The target is leucine-rich repeat LGI family member 4-like, from Passeriformes.

Target sequence: MAPLLLFWGLLAASGGVPAFGGVPIFGGVPKGGVACPGGCDCDRTNARCRGGAGGVPRGLPPRLATLSLLRWDIEALPQGSFRHLPALTLLLVASGRLGSVGDGAFEGLGALEYLFIEDSQLGSLPPAALRGLRGLQFLSLADNRLESLPRGLFQDLPSLGHLCVTAGT

Starting antibody Fv, with its heavy chain (HC) and light chain (LC) each numbered sequentially: VH: QVQLVESGGGVVQPGRSLRLSCAASGFTIRGFHMHWVRQTPDRGLEWVAIIPLFGIFKFYADSVKGRFTISRDNYKNTLYLQMNSLRAEDTAVYFCARTLKQSLSGLEIKYWGQGTLVTVSS VL: DIQMTQSPSTLSASVGDRVTITCRASQSVYNSLAWYQQKPGKAPKLLIYKASTLQTGVPSRFSGSGSGTEFTLTISGLQPDDFVTYYCLQYDDGVTFGQGTKVEIK

Predicted complex (target, then binder):
């Protein structure tokens, strides 16, 4: 039985959905009109950051719902790395050199529904890396260097319905 | 043994609608990013639409936005393209395609169907 | 939108020749570039992805190089089956194909 999958499919179909303007991989640049750090394009709810450095950007709109960090130079995400963005529902970190995620890295992201950490250099996750993500529905760790996941990584993720992980070679 | 088979092409008048189907076998389409790509002799290959894995999002080329809808039926393992308000410039061979990888940053296409011809003319 | 410009549009060569085909992107696509071969009446076939990674089962006479805005497909020692059309594809920001390069026998 896959009631979450059927429910999810119905939500996606019923969404008849407007362009997800902040999702950078499929085009659609945020409209602007707000202050935005260098290397990012922002509107009030969406930010797309490409090819920059300096860790997780600061100075992003405080009610940001979506953030995409593409080829953003981040080696590590320590505890609370996104605390300045408590309204995030979608976070994508991809195509960079992210190698480590600390316990509690996503603390404060209680509204997060989608987390993508893809095409990066992540070799392992600590057991409490996903602490606080009670609303998380979709997790992707595709195209990393993960060979295993720790016990208890998912123990406090009651809403998780979809997981994508590239098998380690 | 990944296989994609398109159907539903044909000759239609401008302003009419047509629905293309793509039957997939050898994999479950729910778990992969699926594309529609079209081709003409004079314009070559043109990306049309994508529905990423699990169907959360849908994206379209500007030339078809508002007129075309990509969708899928995970039970039938079938991808669809609903094409409304067809124009002469929509005349093309339409390919169904699947990505090599499942990551959102890995959108390169590996598997293609044989294509189905859509001709829009008076 | 990222525009992809292939050159040349048509290339004449002989069996055994080394040829190069270039793609230029209107902005950096980093290494998110693929090359396809298409025989008449057939679907495209993936040759190379991530600019330089050879797809499984593709002969080693095909190679890719470049990053950022300029990319090259090299075919070393053209075979009779290689006189077909080639396309590049960027997949960094959306998906955009180049116009194609037809390789013809001299």
């Amino acid at each position: 039985m896959a009631p979450l999958l059927l429910f999810w499919g119905l939500l996606a179909a019923s969404g008849g959905v407007p362009a997800f303007g902040g999702v950078p991989i499929f085009g659609g640049v945020p409209k602007g009109g707000v202050a935005c750090p260098g290397g990012c394009d922002c509107d009030r709810t969406n930010a797309r950051c490409r090819g920059g450095a300096g860790g997780v950007p600061r100075g992003l709109p405080p009610r940001l719902a979506t953030l995409s960090l593409l080829r953003w130079d981040i080696e590590a995400l320590p505890q609370g790395s996104f605390r300045h963005l408590p309204a995030l529902t979608l976070l994508l970190v991809a195509s960079g050199r992210l190698g480590s995620v600390g316990d509690g890295a996503f603390e404060g992201l209680g509204a997060l529904e989608y987390l993508f950490i893809e095409d990066s250099q992540l070799g392992s996750l600590p057991p409490a890396a996903l602490r606080g993500l009670r609303g998380l529905q979709f997790l992707s760790l595709a195209d990393n260097r993960l060979e295993s996941l720790p016990r208890g990584l998912f123990q406090d993720l009651p809403s998780l319905g979809h997981l994508c992980v590239t098998a380690g070679t | 043994q990944v296989q994609l088979v398109e159907s539903g092409g044909g000759v239609v008048q401008p302003g009419r609608s047509l629905r293309l189907s793509c039957a997939a076998s050898g994999f479950t389409i729910r778990g992969f990013h699926m594309h529609w790509v079209r081709q003409t002799p004079d314009r070559g290959l043109e990306w049309v639409a994508i529905i990423p894995l699990f169907g959360i999002f849908k994206f379209y080329a500007d030339s078809v936005k508002g007129r075309f809808t990509i969708s899928r039926d995970n039970y039938k393992n079938t991808l669809y393209l609903q094409m409304n308000s067809l124009r002469a410039e929509d005349t093309a061979v339409y390919f169904c395609a699947r990505t090599l990888k499942q990551s959102l940053s890995g959108l390169e296409i590996k598997y293609w169907g044989q294509g189905t011809l859509v001709t829009v003319s008076s | 939108d990222i525009q992809m410009t292939q050159s040349p549009s048509t290339l004449s060569a002989s069996v055994g020749d080394r040829v190069t085909i270039t793609c230029r992107a209107s902005q950096s696509v980093y290494n998110s570039l693929a090359w396809y071969q298409q025989k008449p009446g057939k679907a495209p076939k993936l040759l190379i992805y991530k600019a330089s990674t050879l797809q499984t089962g593709v002969p080693s006479r095909f190679s890719g190089s470049g990053s950022g805005t300029e990319f090259t497909l090299t075919i070393s020692g053209l075979q009779p089956d290689d006189f077909v059309t080639y396309y590049c594809l960027q997949y960094d920001d959306g998906v955009t194909f180049g116009q194609g390069t037809k390789v013809e026998i001299k």

All structures and outcomes here are computed rather than measured, with each effect coming from a comparison of predicted interfaces.

What happens when the starting design takes HC F57->L, LC S28->N and LC D92->N? Binding is expected to stay about the same. LC 92 loses its charge and its salt bridges to the target's R50 and R71, while HC 57 moves from target L90 to G22. The pose shifts, and HC K101 pairs with target D143, which may offset the losses. The start remains the running best.

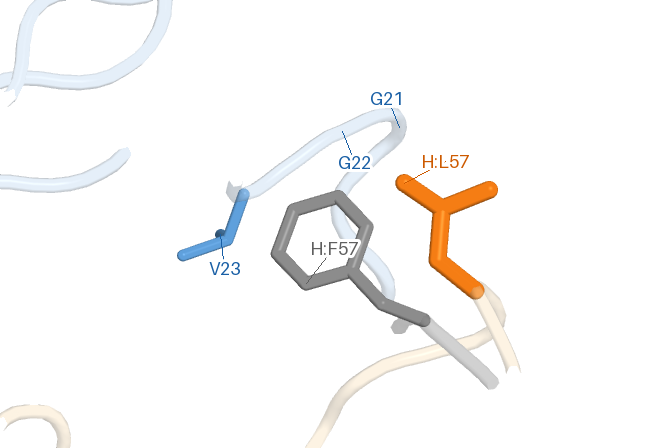
HC F57->L near target G21, G22 and V23, with the old binder overlaid on the new pose, the old side chain gray, the new one orange and target residues blue. Dashes in these pictures mark polar contacts in a single prediction; the text counts only contacts that most of the models share.

How about HC I50->F, HC L53->V and HC F54->Y, all in CDR-H2? No real change is predicted. Phenylalanine meets the target's F26 just as isoleucine did. The shorter valine lets go of target F138, while the tyrosine adds target F116 to its neighbors. This looks like an even trade of hydrophobic contact, and it is not kept.

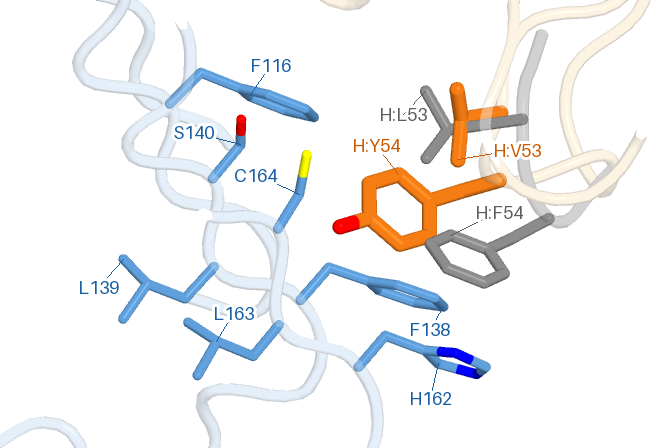
HC F54->Y and HC L53->V beside target F116, F138 and H162.

What do HC F57->M and LC Y30->F do together? They are expected to help. Without its hydroxyl, the CDR-L1 ring lies against the target's R50 and G51 as well as R71, and flat arginine groups make good partners for an aromatic face. The methionine leaves target L90 for G21. In a shifted pose, HC K101 pairs with target D143 and HC S105 reaches L92. Neither mutation can claim the gain alone, and both enter the running best.

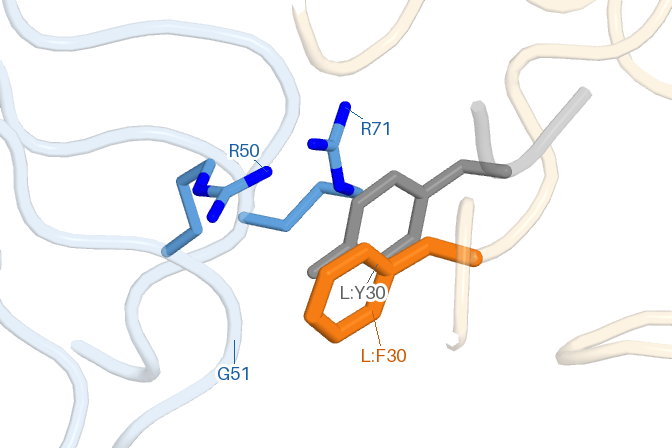
LC Y30->F beside target R50, G51 and R71.

How does that design respond to HC G31->I, HC F54->W and LC K50->N? This set is expected to hurt. Neutral asparagine gives up the salt bridge to the target's D119, and HC K101 switches there from D143. The tryptophan keeps target F138 but loses L10, and HC I31 finds no lasting partner. Poorer pairing with the target's acidic loops is one plausible cause.

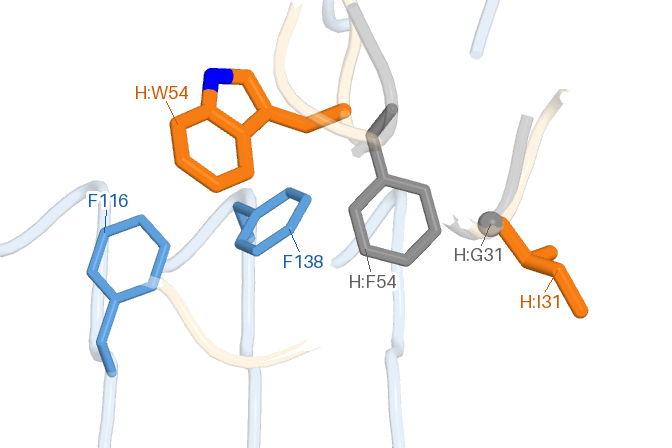
HC F54->W and HC G31->I with target F116 and F138, the old binder overlaid on the new pose.

Suppose the mutations are HC F54->I, HC Q102->R and HC S103->T instead? The trio is expected to help and becomes the running best. Isoleucine trades the target's L10 for Y114 while keeping F138, which HC L53 now also meets. Threonine, a methyl larger than serine, sits more firmly against target E118, whereas the arginine only grazes the surface. Closer fit may outweigh the hydrogen bonds that HC S105 loses to E118.

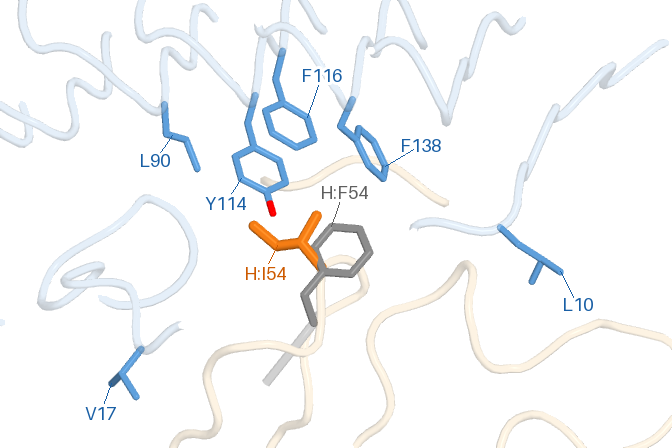
HC F54->I among target L90, Y114, F116 and F138.

What follows from HC R30->Y, HC I56->L and HC T103->S? They are expected to hurt. HC 30 exchanges a hydrogen bond to the target's H162 for contact with W8, and HC 56 leaves target Y114 for F20. The serine gains a hydrogen bond to target D143, but HC K101 loses its salt bridge there. Any of these could contribute to the decline.

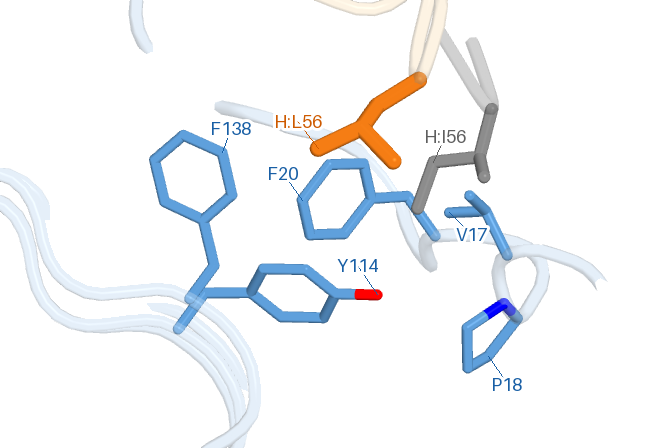
HC I56->L with target F20, Y114 and F138.

Do HC R102->Q, LC V29->I and LC G94->L change anything? They are expected to make little difference, and the running best stands. Old and new residues alike make glancing contact at most, with the leucine just brushing the target's F26. Undoing the arginine at no clear cost suggests that it was not essential to the earlier gain.

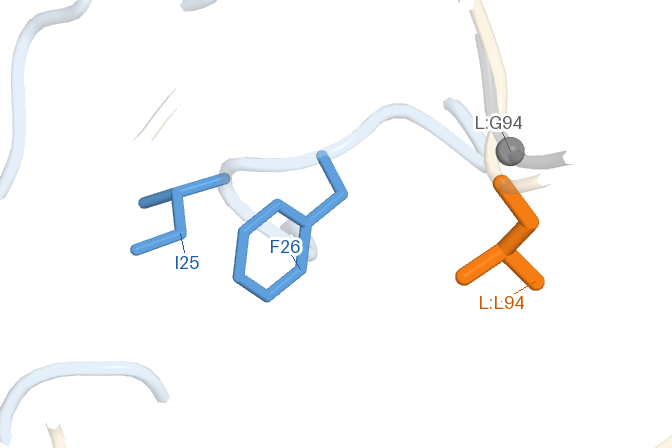
LC G94->L next to target I25 and F26.

Where do HC R102->W, HC L104->V and LC D93->H lead? The combination is expected to hurt. Tryptophan gains contact with the target's C164 and T166, but the shorter valine loses L92 while keeping I25 and F116. Histidine settles against target G28 and removes a negative charge near R48 and R50. Reduced reach at HC 104 or that missing charge may outweigh what the tryptophan adds.

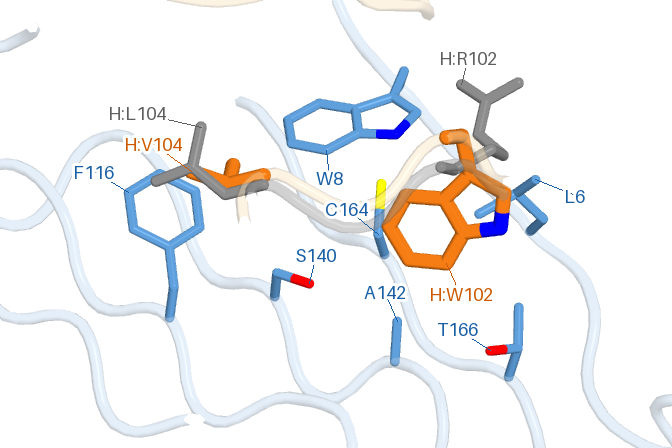
HC L104->V and HC R102->W with target F116, C164 and T166.

What if aspartates arrive through HC G31->D and HC I56->D? The predicted effect is neutral. HC 31 still has no stable partner, and HC 56 gives up the target's Y114 for a faint touch on P18. HC S105 regains its hydrogen bonds to target E118, perhaps compensating. The pair is not carried forward.

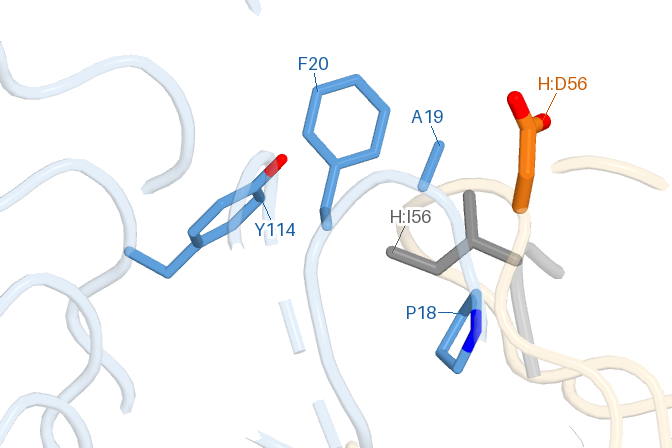
HC I56->D near target P18, F20 and Y114.

And what of HC I50->R, HC R102->K and LC D93->K? These are expected to hurt. The arginine loses the contact that isoleucine made with the target's F26, and HC W47 and HC F59 come off that ring too. LC K93 does reach F26, but brings positive charge to a region bearing target R48 and R50. HC 102 stays marginal. A disrupted hydrophobic cradle for F26 is a likely explanation.

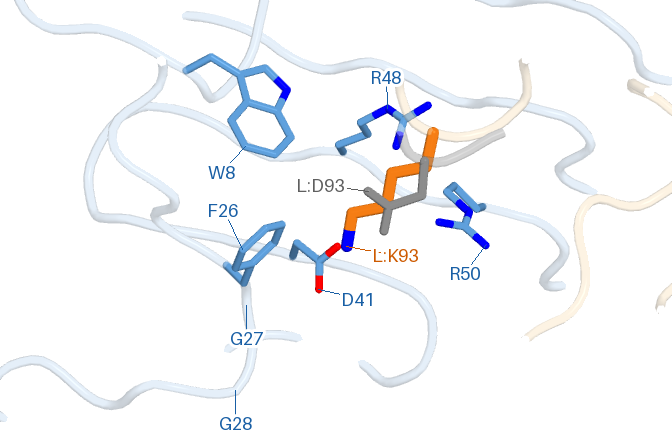
LC D93->K with target F26, G27, R48 and R50.

How do HC H33->N, HC G55->I and HC I56->D fare? Together they are expected to help, and all three join the running best. Isoleucine gives HC 55 a nonpolar side chain that takes over the target's Y114 as HC 56 withdraws. HC N33 only skims target F26. With the pose adjusted, HC S105 contacts target L92 and hydrogen bonds to E118. Since HC I56->D appeared earlier without a gain, the other two mutations probably matter here.

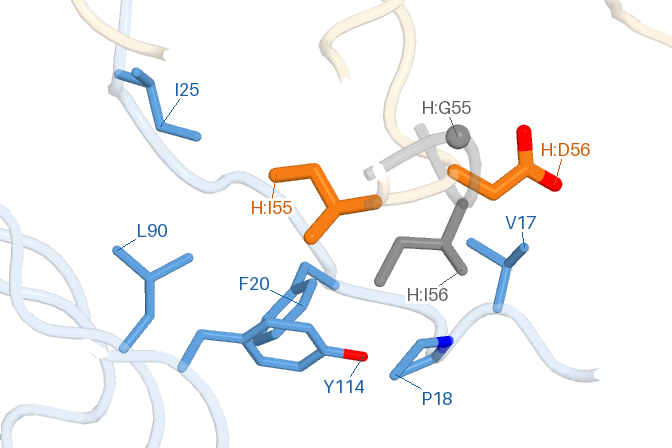
HC I56->D and HC G55->I with target F20, L90 and Y114.

What comes of HC R30->Y, HC L104->P and LC G94->N? This trial is expected to hurt badly. HC 104 loses the target's I25 and its backbone hydrogen bond to E118, although the proline still rests on F116, E118 and F138. Proline has no backbone NH to donate and restricts the loop's shape, making it the main suspect. HC 30 still only brushes target H162, and LC 94 keeps its backbone bond to F26.

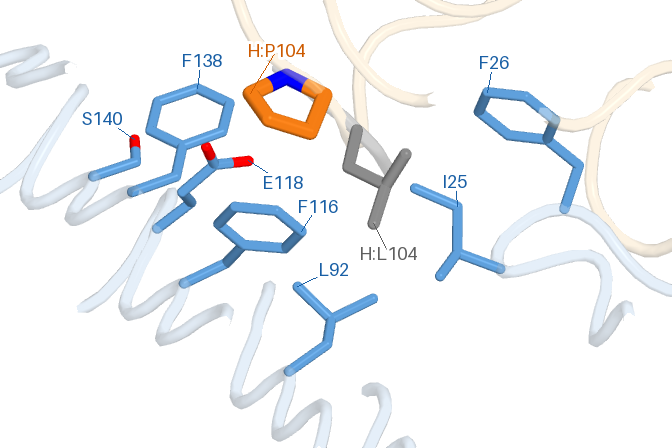
HC L104->P among target I25, F116, E118 and F138.

What is the effect of LC S28->I with LC D92->A? Binding is expected to hold roughly level, so the running best is unchanged. LC 28 loses only a faint contact, but alanine forfeits the salt bridges to the target's R50 and R71 and a backbone hydrogen bond to R48. The contacts do not explain why this costs so little, though it echoes the neutral trial containing LC D92->N.

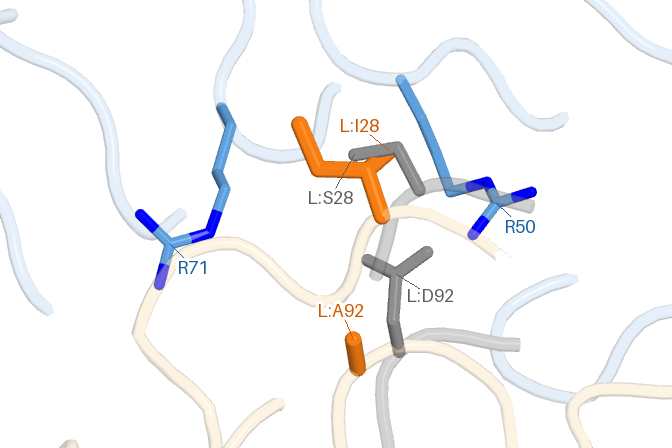
LC D92->A and LC S28->I near target R50 and R71.

How would HC R30->K and HC N33->I, both in CDR-H1, turn out? The pair is expected to hurt. Lysine drops a light contact with the target's H162, while isoleucine makes fuller contact with F26. The pose moves and HC S105 leaves target L92, so the added hydrophobic contact may come at the expense of fit elsewhere.

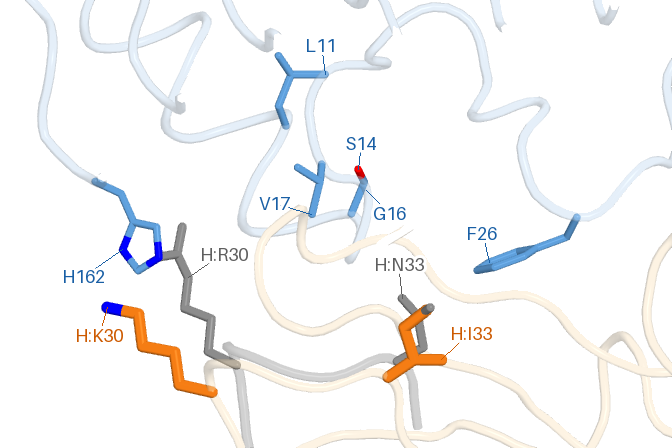
HC R30->K and HC N33->I with target F26 and H162.

What about HC N33->V, HC I55->P and HC T103->N? They are expected to hurt. Valine leans on the target's F26, and asparagine stays against E118 while hydrogen bonding to D143. The proline, however, abandons target Y114, and neighboring HC I54 slips from F138 to F116. Weaker coverage of these aromatic residues could account for the result.

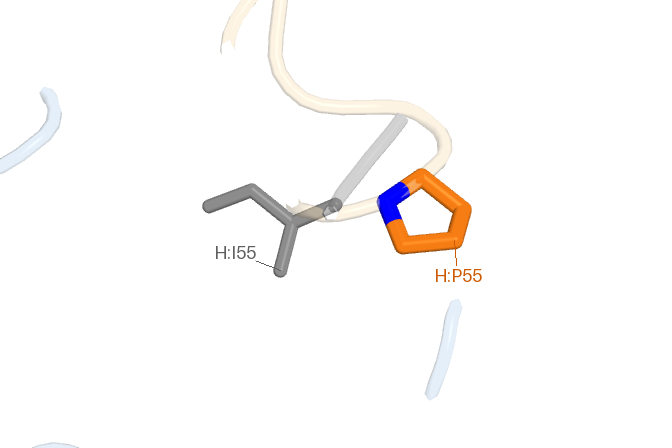
HC I55->P, the old binder overlaid on the new pose, with no target residue close enough to draw.

The overall best carries HC H33->N, F54->I, G55->I, I56->D, F57->M, Q102->R and S103->T, plus LC Y30->F. It is predicted to bind far better than the start, with a confidently modelled interface.

Its sequence is: VH: QVQLVESGGGVVQPGRSLRLSCAASGFTIRGFNMHWVRQTPDRGLEWVAIIPLIIDMKFYADSVKGRFTISRDNYKNTLYLQMNSLRAEDTAVYFCARTLKRTLSGLEIKYWGQGTLVTVSS VL: DIQMTQSPSTLSASVGDRVTITCRASQSVFNSLAWYQQKPGKAPKLLIYKASTLQTGVPSRFSGSGSGTEFTLTISGLQPDDFVTYYCLQYDDGVTFGQGTKVEIK

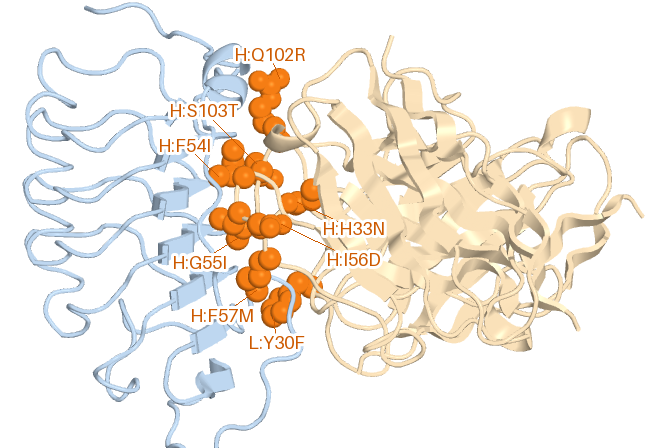
The final complex, with the target pale blue, the binder pale orange and the side chains that differ from the start as orange spheres.

For this target, the predictions favor nonpolar side chains over its exposed aromatic residues. HC I50, P52, F59 and L107 surround the target's F26, while HC L53, I54 and I55 cover target F116, F138 and Y114 respectively. Branched aliphatic residues suit HC 54 and 55, and larger rings at HC 54 came with no gain.

In CDR-H3, they favor leucine at HC 104, spanning target I25 and F116 with its backbone free to bond to E118, flanked by the small polar HC T103 and S105. They also favor lysines at HC 101 and LC 50 opposite target D143 and D119, and phenylalanine at LC 30 against target R71. LC D92 complements the target's arginines but appears replaceable.

The changes to avoid, each seen only alongside other mutations, are proline at HC 104 above all, proline at HC 55, a shorter side chain at HC 104, and arginine at HC 50. Designs also fared worse when they replaced HC R30, LC K50 or LC D93, or put a hydrophobic branched residue at HC 33.